Engineer: The target, a DUF2023 domain-containing protein from Bacteroidales, presents a mixed site, with hydrophobic patches among acidic and basic side chains. How does a helical minibinder cover the patches while satisfying the charges?

The target sequence is: MSAEEFSRYDSMKLFLHQIYEFQKGVRSLVLCTMCRTCASLLSERLERLGIAYRIQSVTDSKVNLYFGNRMCLETVATFIHKPLNELSAEEDFMLGAMLGYDIAGQCERYCKRKSPGVSSEQAAVN

The starting binder, our current lead, is: DIIERFVVLQFSYQLHSISNGSYGSEDVLKSYLRHHIRAYRKLAEEATDPDEKAYAEAVIRASEEMLKRFQ

A model of the two together, with the target as the first chain:
């Protein structure tokens, strides 16, 4: 068993764990970055479970697989056409909130992006 | 622990996906871990299966340990 095969096995267990968390309500939207072949196989399992999903190409060999709540996926669909590092402050905030990050932290990050001068002055005082 | 490694690994992948050049990782990690702890405490309290309860408690311990390293 090569290191690549072992690493791929770990990623599969990680994916199944994310399904478990979604089904238990830990979070409403899951984002997993993986190879295209893995995404094809795992999307078949999501289909059997009746879980909505979307795939976004990142590179020739890597994709982002999103799965979870249908309305969360509808929201993602409005900006999935661009790379995640090119999201607006508003789009980034929506994604972070849906992925289950702390809302106070997301608000702080949002404010820093919209008003760098104000955030910089406040950070310097602190 | 293999479960703790998998949780850390998935978090790292999510962080890379979101913070693709945009975020400091420490605040994002803390935010994720605080939510994780809250959600799994609820699961542990509601669990009827002892194995499920024990797993939730293991996730909480791993998340709390990780959070302590960033304080």
């Amino acid at each position: 068993m090569s290191a690549e095969e072992f690493s791929r096995y770990d990623s599969m267990k990680l994916f199944l764990h994310q399904i478990y968390e979604f089904q238990k309500g830990v979070r409403s939207l899951v984002l997993c970055t993986m190879c295209r072949t893995c995404a094809s196989l795992l999307s078949e399992r999501l289909e059997r479970l009746g879980i909505a999903y979307r795939i976004q190409s990142v590179t020739d060999s890597k994709v982002n697989l999103y799965f979870g709540n249908r309305m969360c996926l509808e929201t993602v669909a409005t900006f999935i056409h661009k790379p995640l590092n090119e999201l607006s402050a508003e789009e980034d905030f929506m994604l972070g909130a849906m992925l289950g990050y702390d809302i106070a932290g997301q608000c702080e990050r949002y404010c820093k992006r919209k008003s760098p001068g104000v955030s910089s002055e406040q950070a310097a005082v602190n | 622990d293999i479960i703790e490694r998998f949780v850390v690994l998935q978090f790292s992948y999510q962080l890379h996906s979101i913070s693709n050049g945009s975020y400091g990782s420490e605040d994002v990690l803390k935010s994720y871990l605080r939510h994780h702890i809250r959600a799994y405490r609820k699961l542990a309290e509601e669990a009827t299966d002892p194995d499920e309860k024990a797993y939730a408690e293991a996730v909480i311990r791993a998340s709390e340990e990780m959070l302590k390293r960033f304080q």

Analyst: We can compare candidates, though all their structures and binding effects come from computation, with nothing measured. Edited positions are always the binder's, and the residues they touch are the target's.

Engineer: Take F to S at position 6 and Y to H at position 32. F6 rests against K13 and L14; Y32 lies against Y101 and R27, hydrogen-bonding to the latter.

Analyst: The modelled interface deteriorates sharply, leaving no reliable binding geometry. Both side chains shrink, so lost packing is a plausible cause.

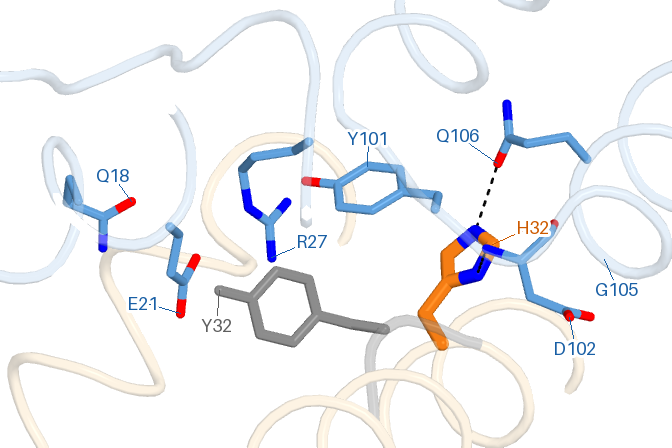
Y to H at position 32 near target R27 and Y101, with old side chains gray, new ones orange and target residues blue. The close-ups each come from a single predicted structure, whose polar contacts are dashed; the text counts only contacts that most of the models share.

Engineer: What about Q to L at position 14, H to N at 35 and A to I at 39? Q14 grazes Q18, L31 and Y101. H35 meets G100 and bonds to V26's backbone, while A39 touches V26.

Analyst: That is expected to hurt badly, and the binder's placement becomes uncertain. Asparagine may fall short of the backbone, or isoleucine may crowd V26.

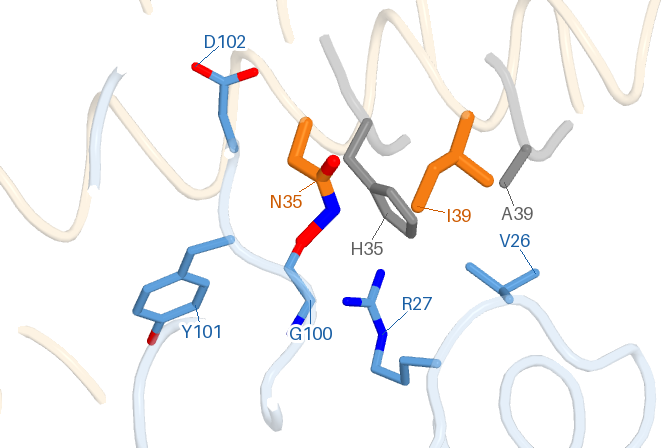
H to N at position 35 and A to I at 39, near target V26 and G100.

Engineer: Try F to H at position 6, beside K13 and L14, with Y to M at 40. Y40 covers E21 and V26 and hydrogen-bonds to E21.

Analyst: The modelled interface deteriorates severely, with no dependable pose. Methionine cannot replace that hydroxyl and histidine is more polar than phenylalanine; either could matter.

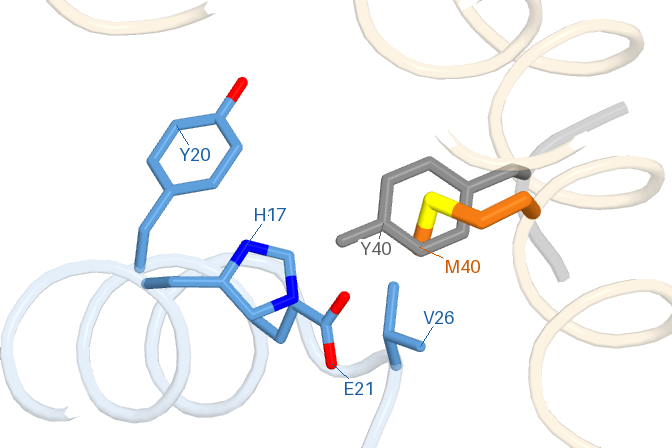
Y to M at position 40, near target E21 and V26.

Engineer: Consider Y to I at position 13, I to V at 18 and E to Q at 52. Y13 contacts L14, I18 contacts L99 and Y101, and E52 forms a salt bridge with K24.

Analyst: These are expected to hurt. Binder I13 reaches D10 and L14, but V18 and Q52 make only glancing contacts. Thinner packing and the missing bridge probably contribute.

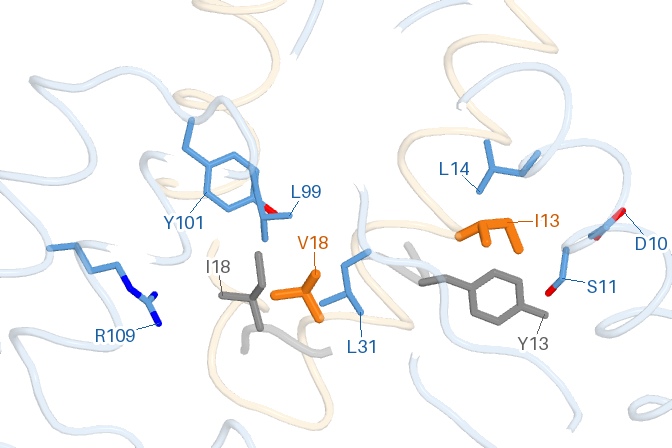
Y to I at position 13 and I to V at 18, near target L14, L99 and Y101.

Engineer: And Q to L at position 10, which touches L14, with Y to F at 32, beside R27 and Y101?

Analyst: The modelled interface holds level. Binder L10 adds contact with H17, and F32 keeps both neighbors without the hydrogen bond, suggesting that hydroxyl is dispensable.

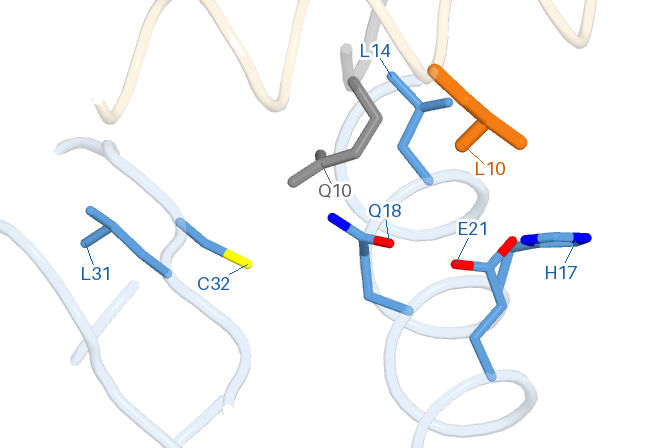
Q to L at position 10, near target L14 and H17.

Engineer: Pair Y to F at position 32 with I to M at 18 instead. Both old residues touch Y101, with Y32 also meeting R27 and I18 meeting L99.

Analyst: Little change is expected. Both replacements keep those neighbors, so methionine seems an adequate hydrophobic substitute.

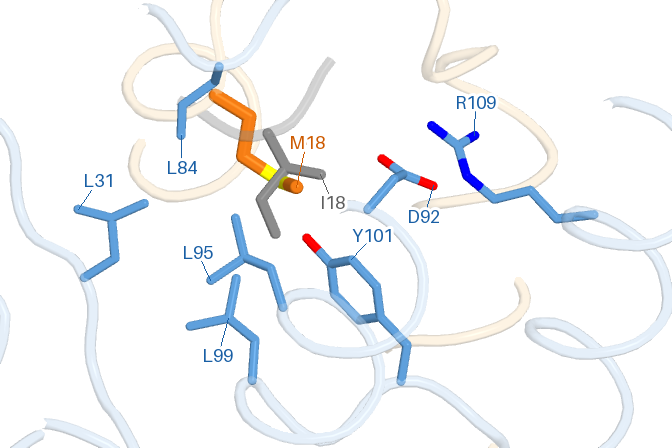
I to M at position 18, near target L99 and Y101.

Engineer: Now Y to Q at position 23, H to L at 35 and Y to K at 40. Loop residue Y23 hydrogen-bonds to D92 and R109, H35 to V26's backbone, and Y40 to E21.

Analyst: This candidate is expected to hurt and has no trustworthy pose. Three hydrogen-bonding rings disappear together, so the blame cannot be divided.

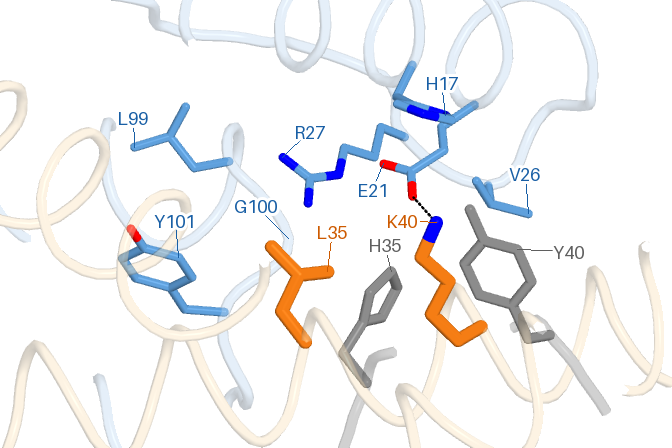
H to L at position 35 and Y to K at 40, near target E21 and V26.

Engineer: How about Q to F at position 14, which brushes Q18, L31 and Y101, with Y to W at 23, against D92 and R109?

Analyst: The prediction is essentially unchanged. Binder F14 stays peripheral, while W23 bonds to D92 and lies against L95, G96, Y101 and Q106. Another ring with a hydrogen-bond donor apparently fits.

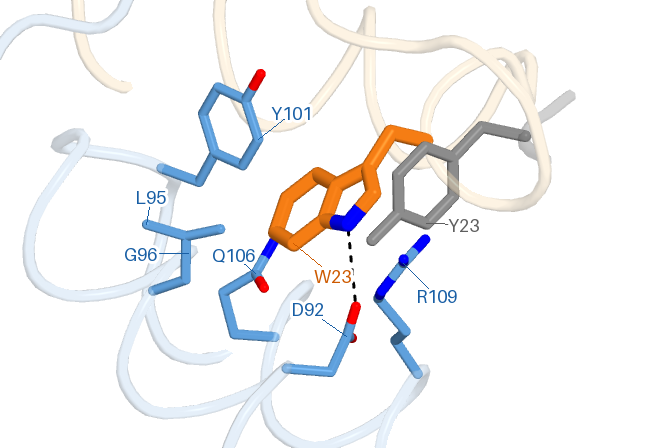
Y to W at position 23 near target D92 and Y101, with the old binder overlaid on the new pose.

Engineer: Take Q to V at position 10, against L14, and S to A at 31, which bonds to D102's backbone.

Analyst: They are expected to make no real difference. Binder V10 touches L14 and H17. A31 meets Y101 and pairs with D102 backbone to backbone, which needs no serine hydroxyl.

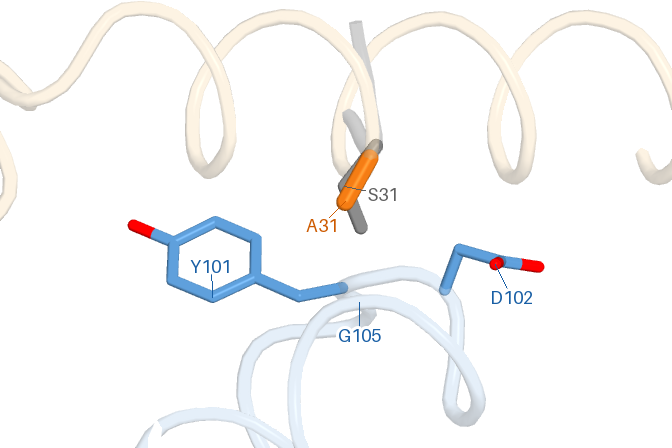
S to A at position 31, near target Y101 and D102.

Engineer: What of Y to R at position 32, beside R27 and Y101, with E to K at 52, the partner of K24?

Analyst: The modelled interface deteriorates drastically, and no convincing pose remains. Each edit puts positive charge by a basic target residue, so repulsion is likely.

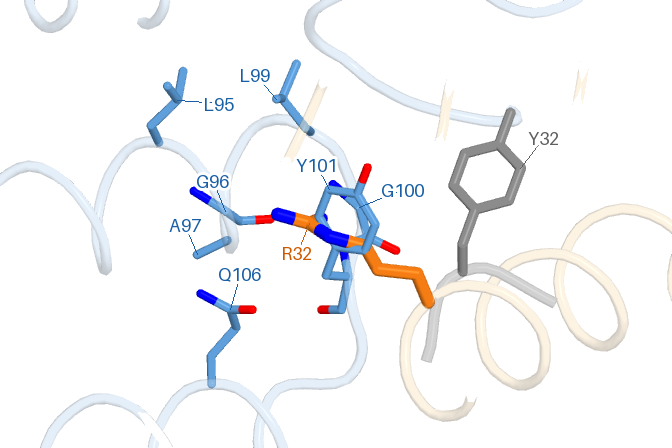
Y to R at position 32 near target G100 and Y101, with the variant overlaid on the earlier pose.

Engineer: Try Y to M at position 23, against D92 and R109, and A to G at 39, against V26.

Analyst: The pair is expected to hurt. Binder M23 only skims R109, G39 hardly reaches V26, and binder H36 loses its bond to target E21. Both edits seem to leave the surface less well covered.

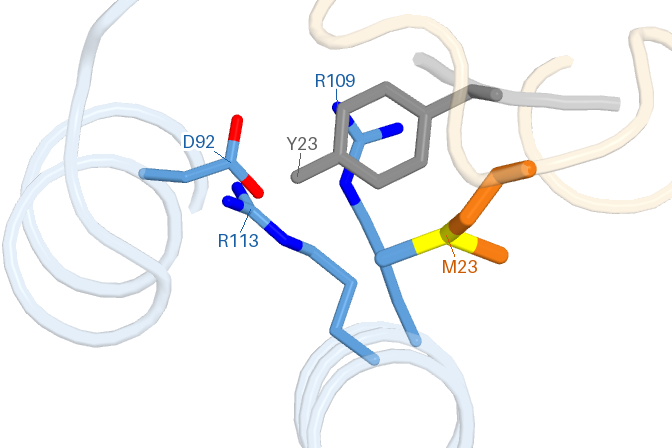
Y to M at position 23, near target D92 and R109.

Engineer: Consider S to Q at position 17 and K to R at 42. S17 touches L31 and bonds to T33; K42 has no lasting target contact.

Analyst: The modelled interface improves, and this becomes the current lead. Binder Q17 both bonds to and rests against T33, while R42 stays unengaged. Glutamine's reach may suit that strand, though neither edit appears alone.

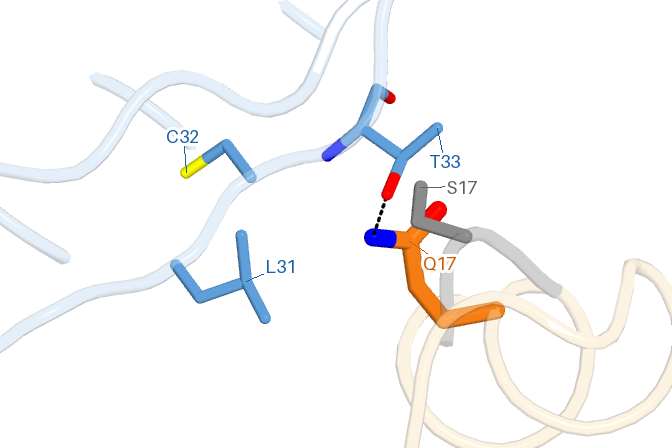
S to Q at position 17 near target L31, C32 and T33, with the old binder overlaid on the new pose.

Engineer: On that lead, try S to A at position 31, against Y101 and D102, and H to R at 36, which bonds to E21.

Analyst: Expect these to hurt greatly, with the pose unresolved. Alanine was tolerated earlier, so suspicion falls on arginine, perhaps repelled by target R27.

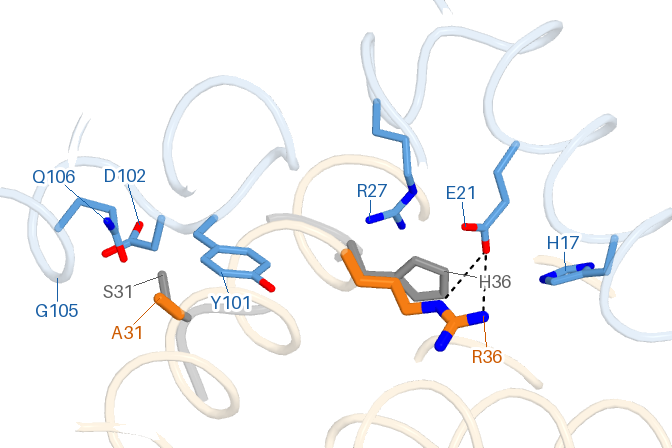
S to A at position 31 and H to R at 36, near target E21, R27 and D102.

Engineer: What about Q to I at position 10, S to Y at 31 and H to E at 36? Q10 touches L14 and, like H36, now bonds to E21. S31 meets Y101 and D102.

Analyst: Together they are expected to help, and all three join the current lead. Binder I10 covers L14 and H17, and Y31 extends to G105 and bonds to E108. E36 gains a salt bridge with R27, despite nearby target E21. The added packing and pairing plausibly outweigh that repulsion.

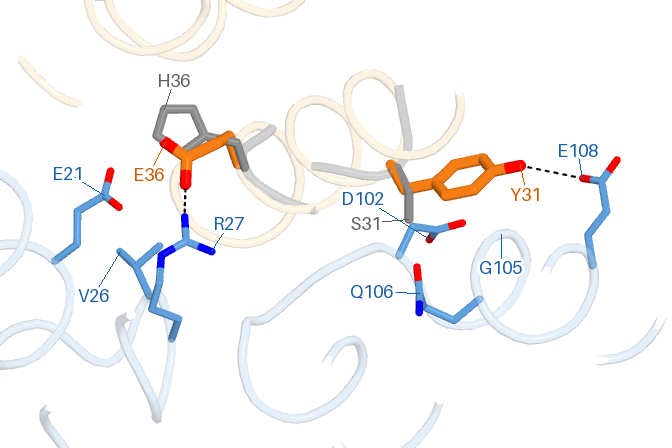
S to Y at position 31 and H to E at 36, near target R27, G105 and E108.

Engineer: Take S to N at position 22, which bonds to T33, and D to L at 27, which has no stable contact.

Analyst: The modelled interface deteriorates as the binder shifts. Its L27 reaches E108, but N22 lets go of T33 and Y23 loses its bond to Q106. The loop may be poorly seated.

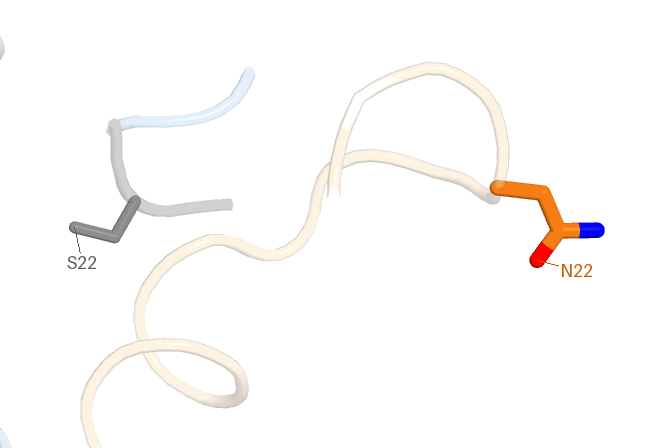
S to N at position 22, with the old binder overlaid on the new pose and no target residue close enough to draw.

Engineer: Next are F to A at position 6, Y to L at 31 and A to R at 39. F6 now contacts K13 and H17, Y31 spans Y101, D102, G105 and E108, and A39 touches V26.

Analyst: This is expected to hurt heavily, with no credible pose. Two rings vanish and arginine may crowd V26; any of these could be responsible.

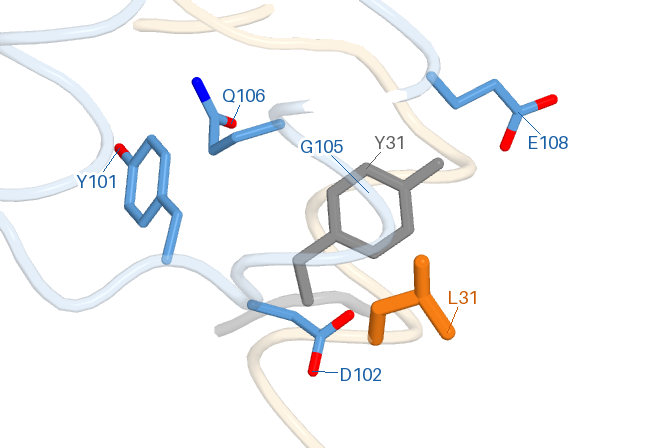
Y to L at position 31, near target D102, G105 and E108.

Engineer: And Y to F at position 13, against L14, with N to E at 20, which has a backbone-mediated bond to K62?

Analyst: Here the modelled interface improves, so the current lead takes both. Binder F13 keeps L14, and E20 forms a salt bridge with K62. That pairing is a likely, though unisolated, reason.

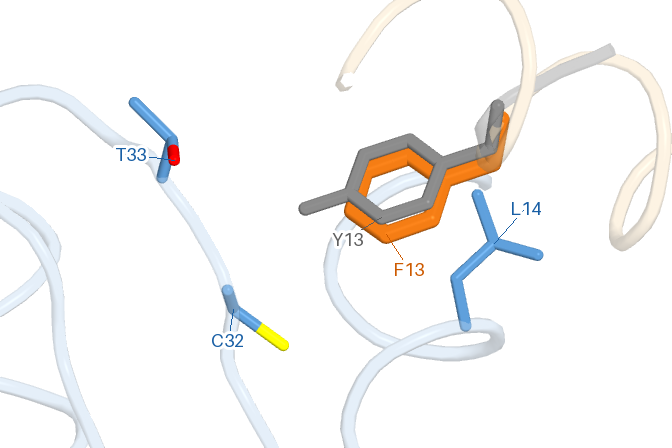
Y to F at position 13, near target L14, C32 and T33.

Engineer: Try Y to R at position 23 and A to D at 56. Y23 now bonds to D92 and Q106 and contacts L95, G96, L99 and Y101; A56 has no regular partner.

Analyst: They are expected to hurt. Binder R23 forms a salt bridge with D92 and D56 bonds to Y20, but R23 sits near target R109 and keeps little of the ring's packing, which probably costs more.

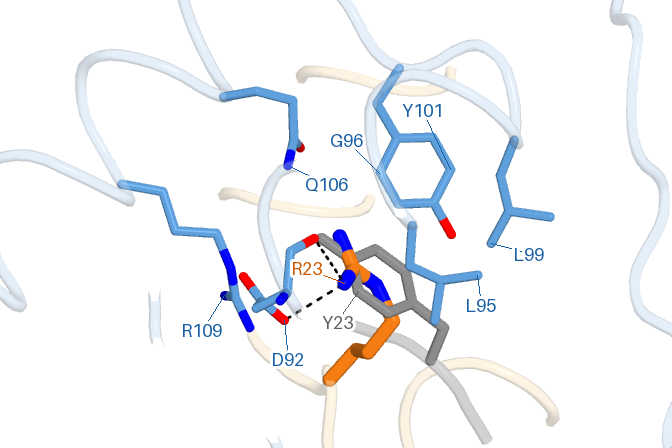
Y to R at position 23, near target D92, Y101 and R109.

Engineer: Suppose Y to R at position 23, from that same pocket around D92, comes with D to R at the unengaged position 27?

Analyst: The modelled interface deteriorates steeply. Binder R23 sits near R109 without bridging to D92, and binder R27 approaches K112. Repulsion probably compounds the lost packing.

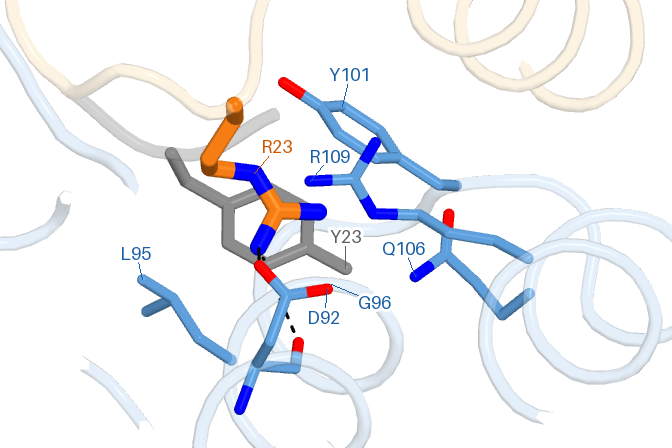
Y to R at position 23 near target D92 and R109, with the old binder overlaid on the new pose.

Engineer: Which design is best overall?

Analyst: The current lead, predicted to be far better than the start, with a confidently modelled interface. It carries I10, F13, Q17, E20, Y31, E36 and R42.

Its sequence is: DIIERFVVLIFSFQLHQISEGSYGSEDVLKYYLRHEIRAYRRLAEEATDPDEKAYAEAVIRASEEMLKRFQ

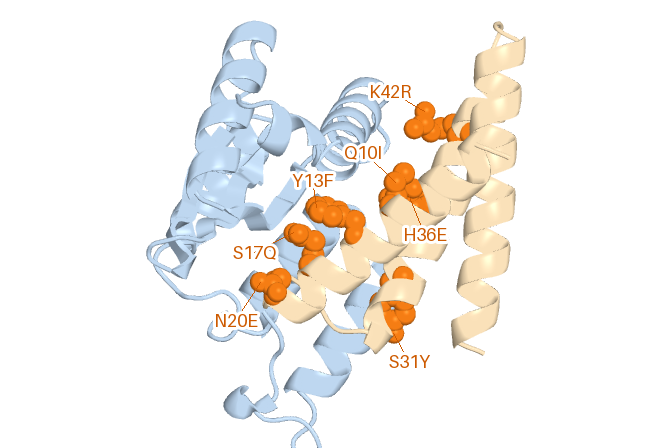
The final complex, target pale blue and binder pale orange, with changed side chains as orange spheres.

Engineer: What does this target want from a binder?

Analyst: The predictions favor hydrophobic side chains at binder positions 6, 10 and 13, over target K13, L14 and H17, and polar Q17 and S22 at target T33. They favor a hydrogen-bonding aromatic at binder 23, tyrosine at 31, and tyrosine or phenylalanine at 32, all around target Y101. Binder H35, small A39 and Y40 surround target V26, while glutamates at binder 20, 36 and 52 pair with target K62, R27 and K24.

Since the edits came in groups, individual preferences remain inferences. The predictions argue against stripping the rings at binder 6, 23, 35 and 40, adding bulk at 39, or placing positive charge at 23, 27, 32, 36 or 52, near the target's basic residues.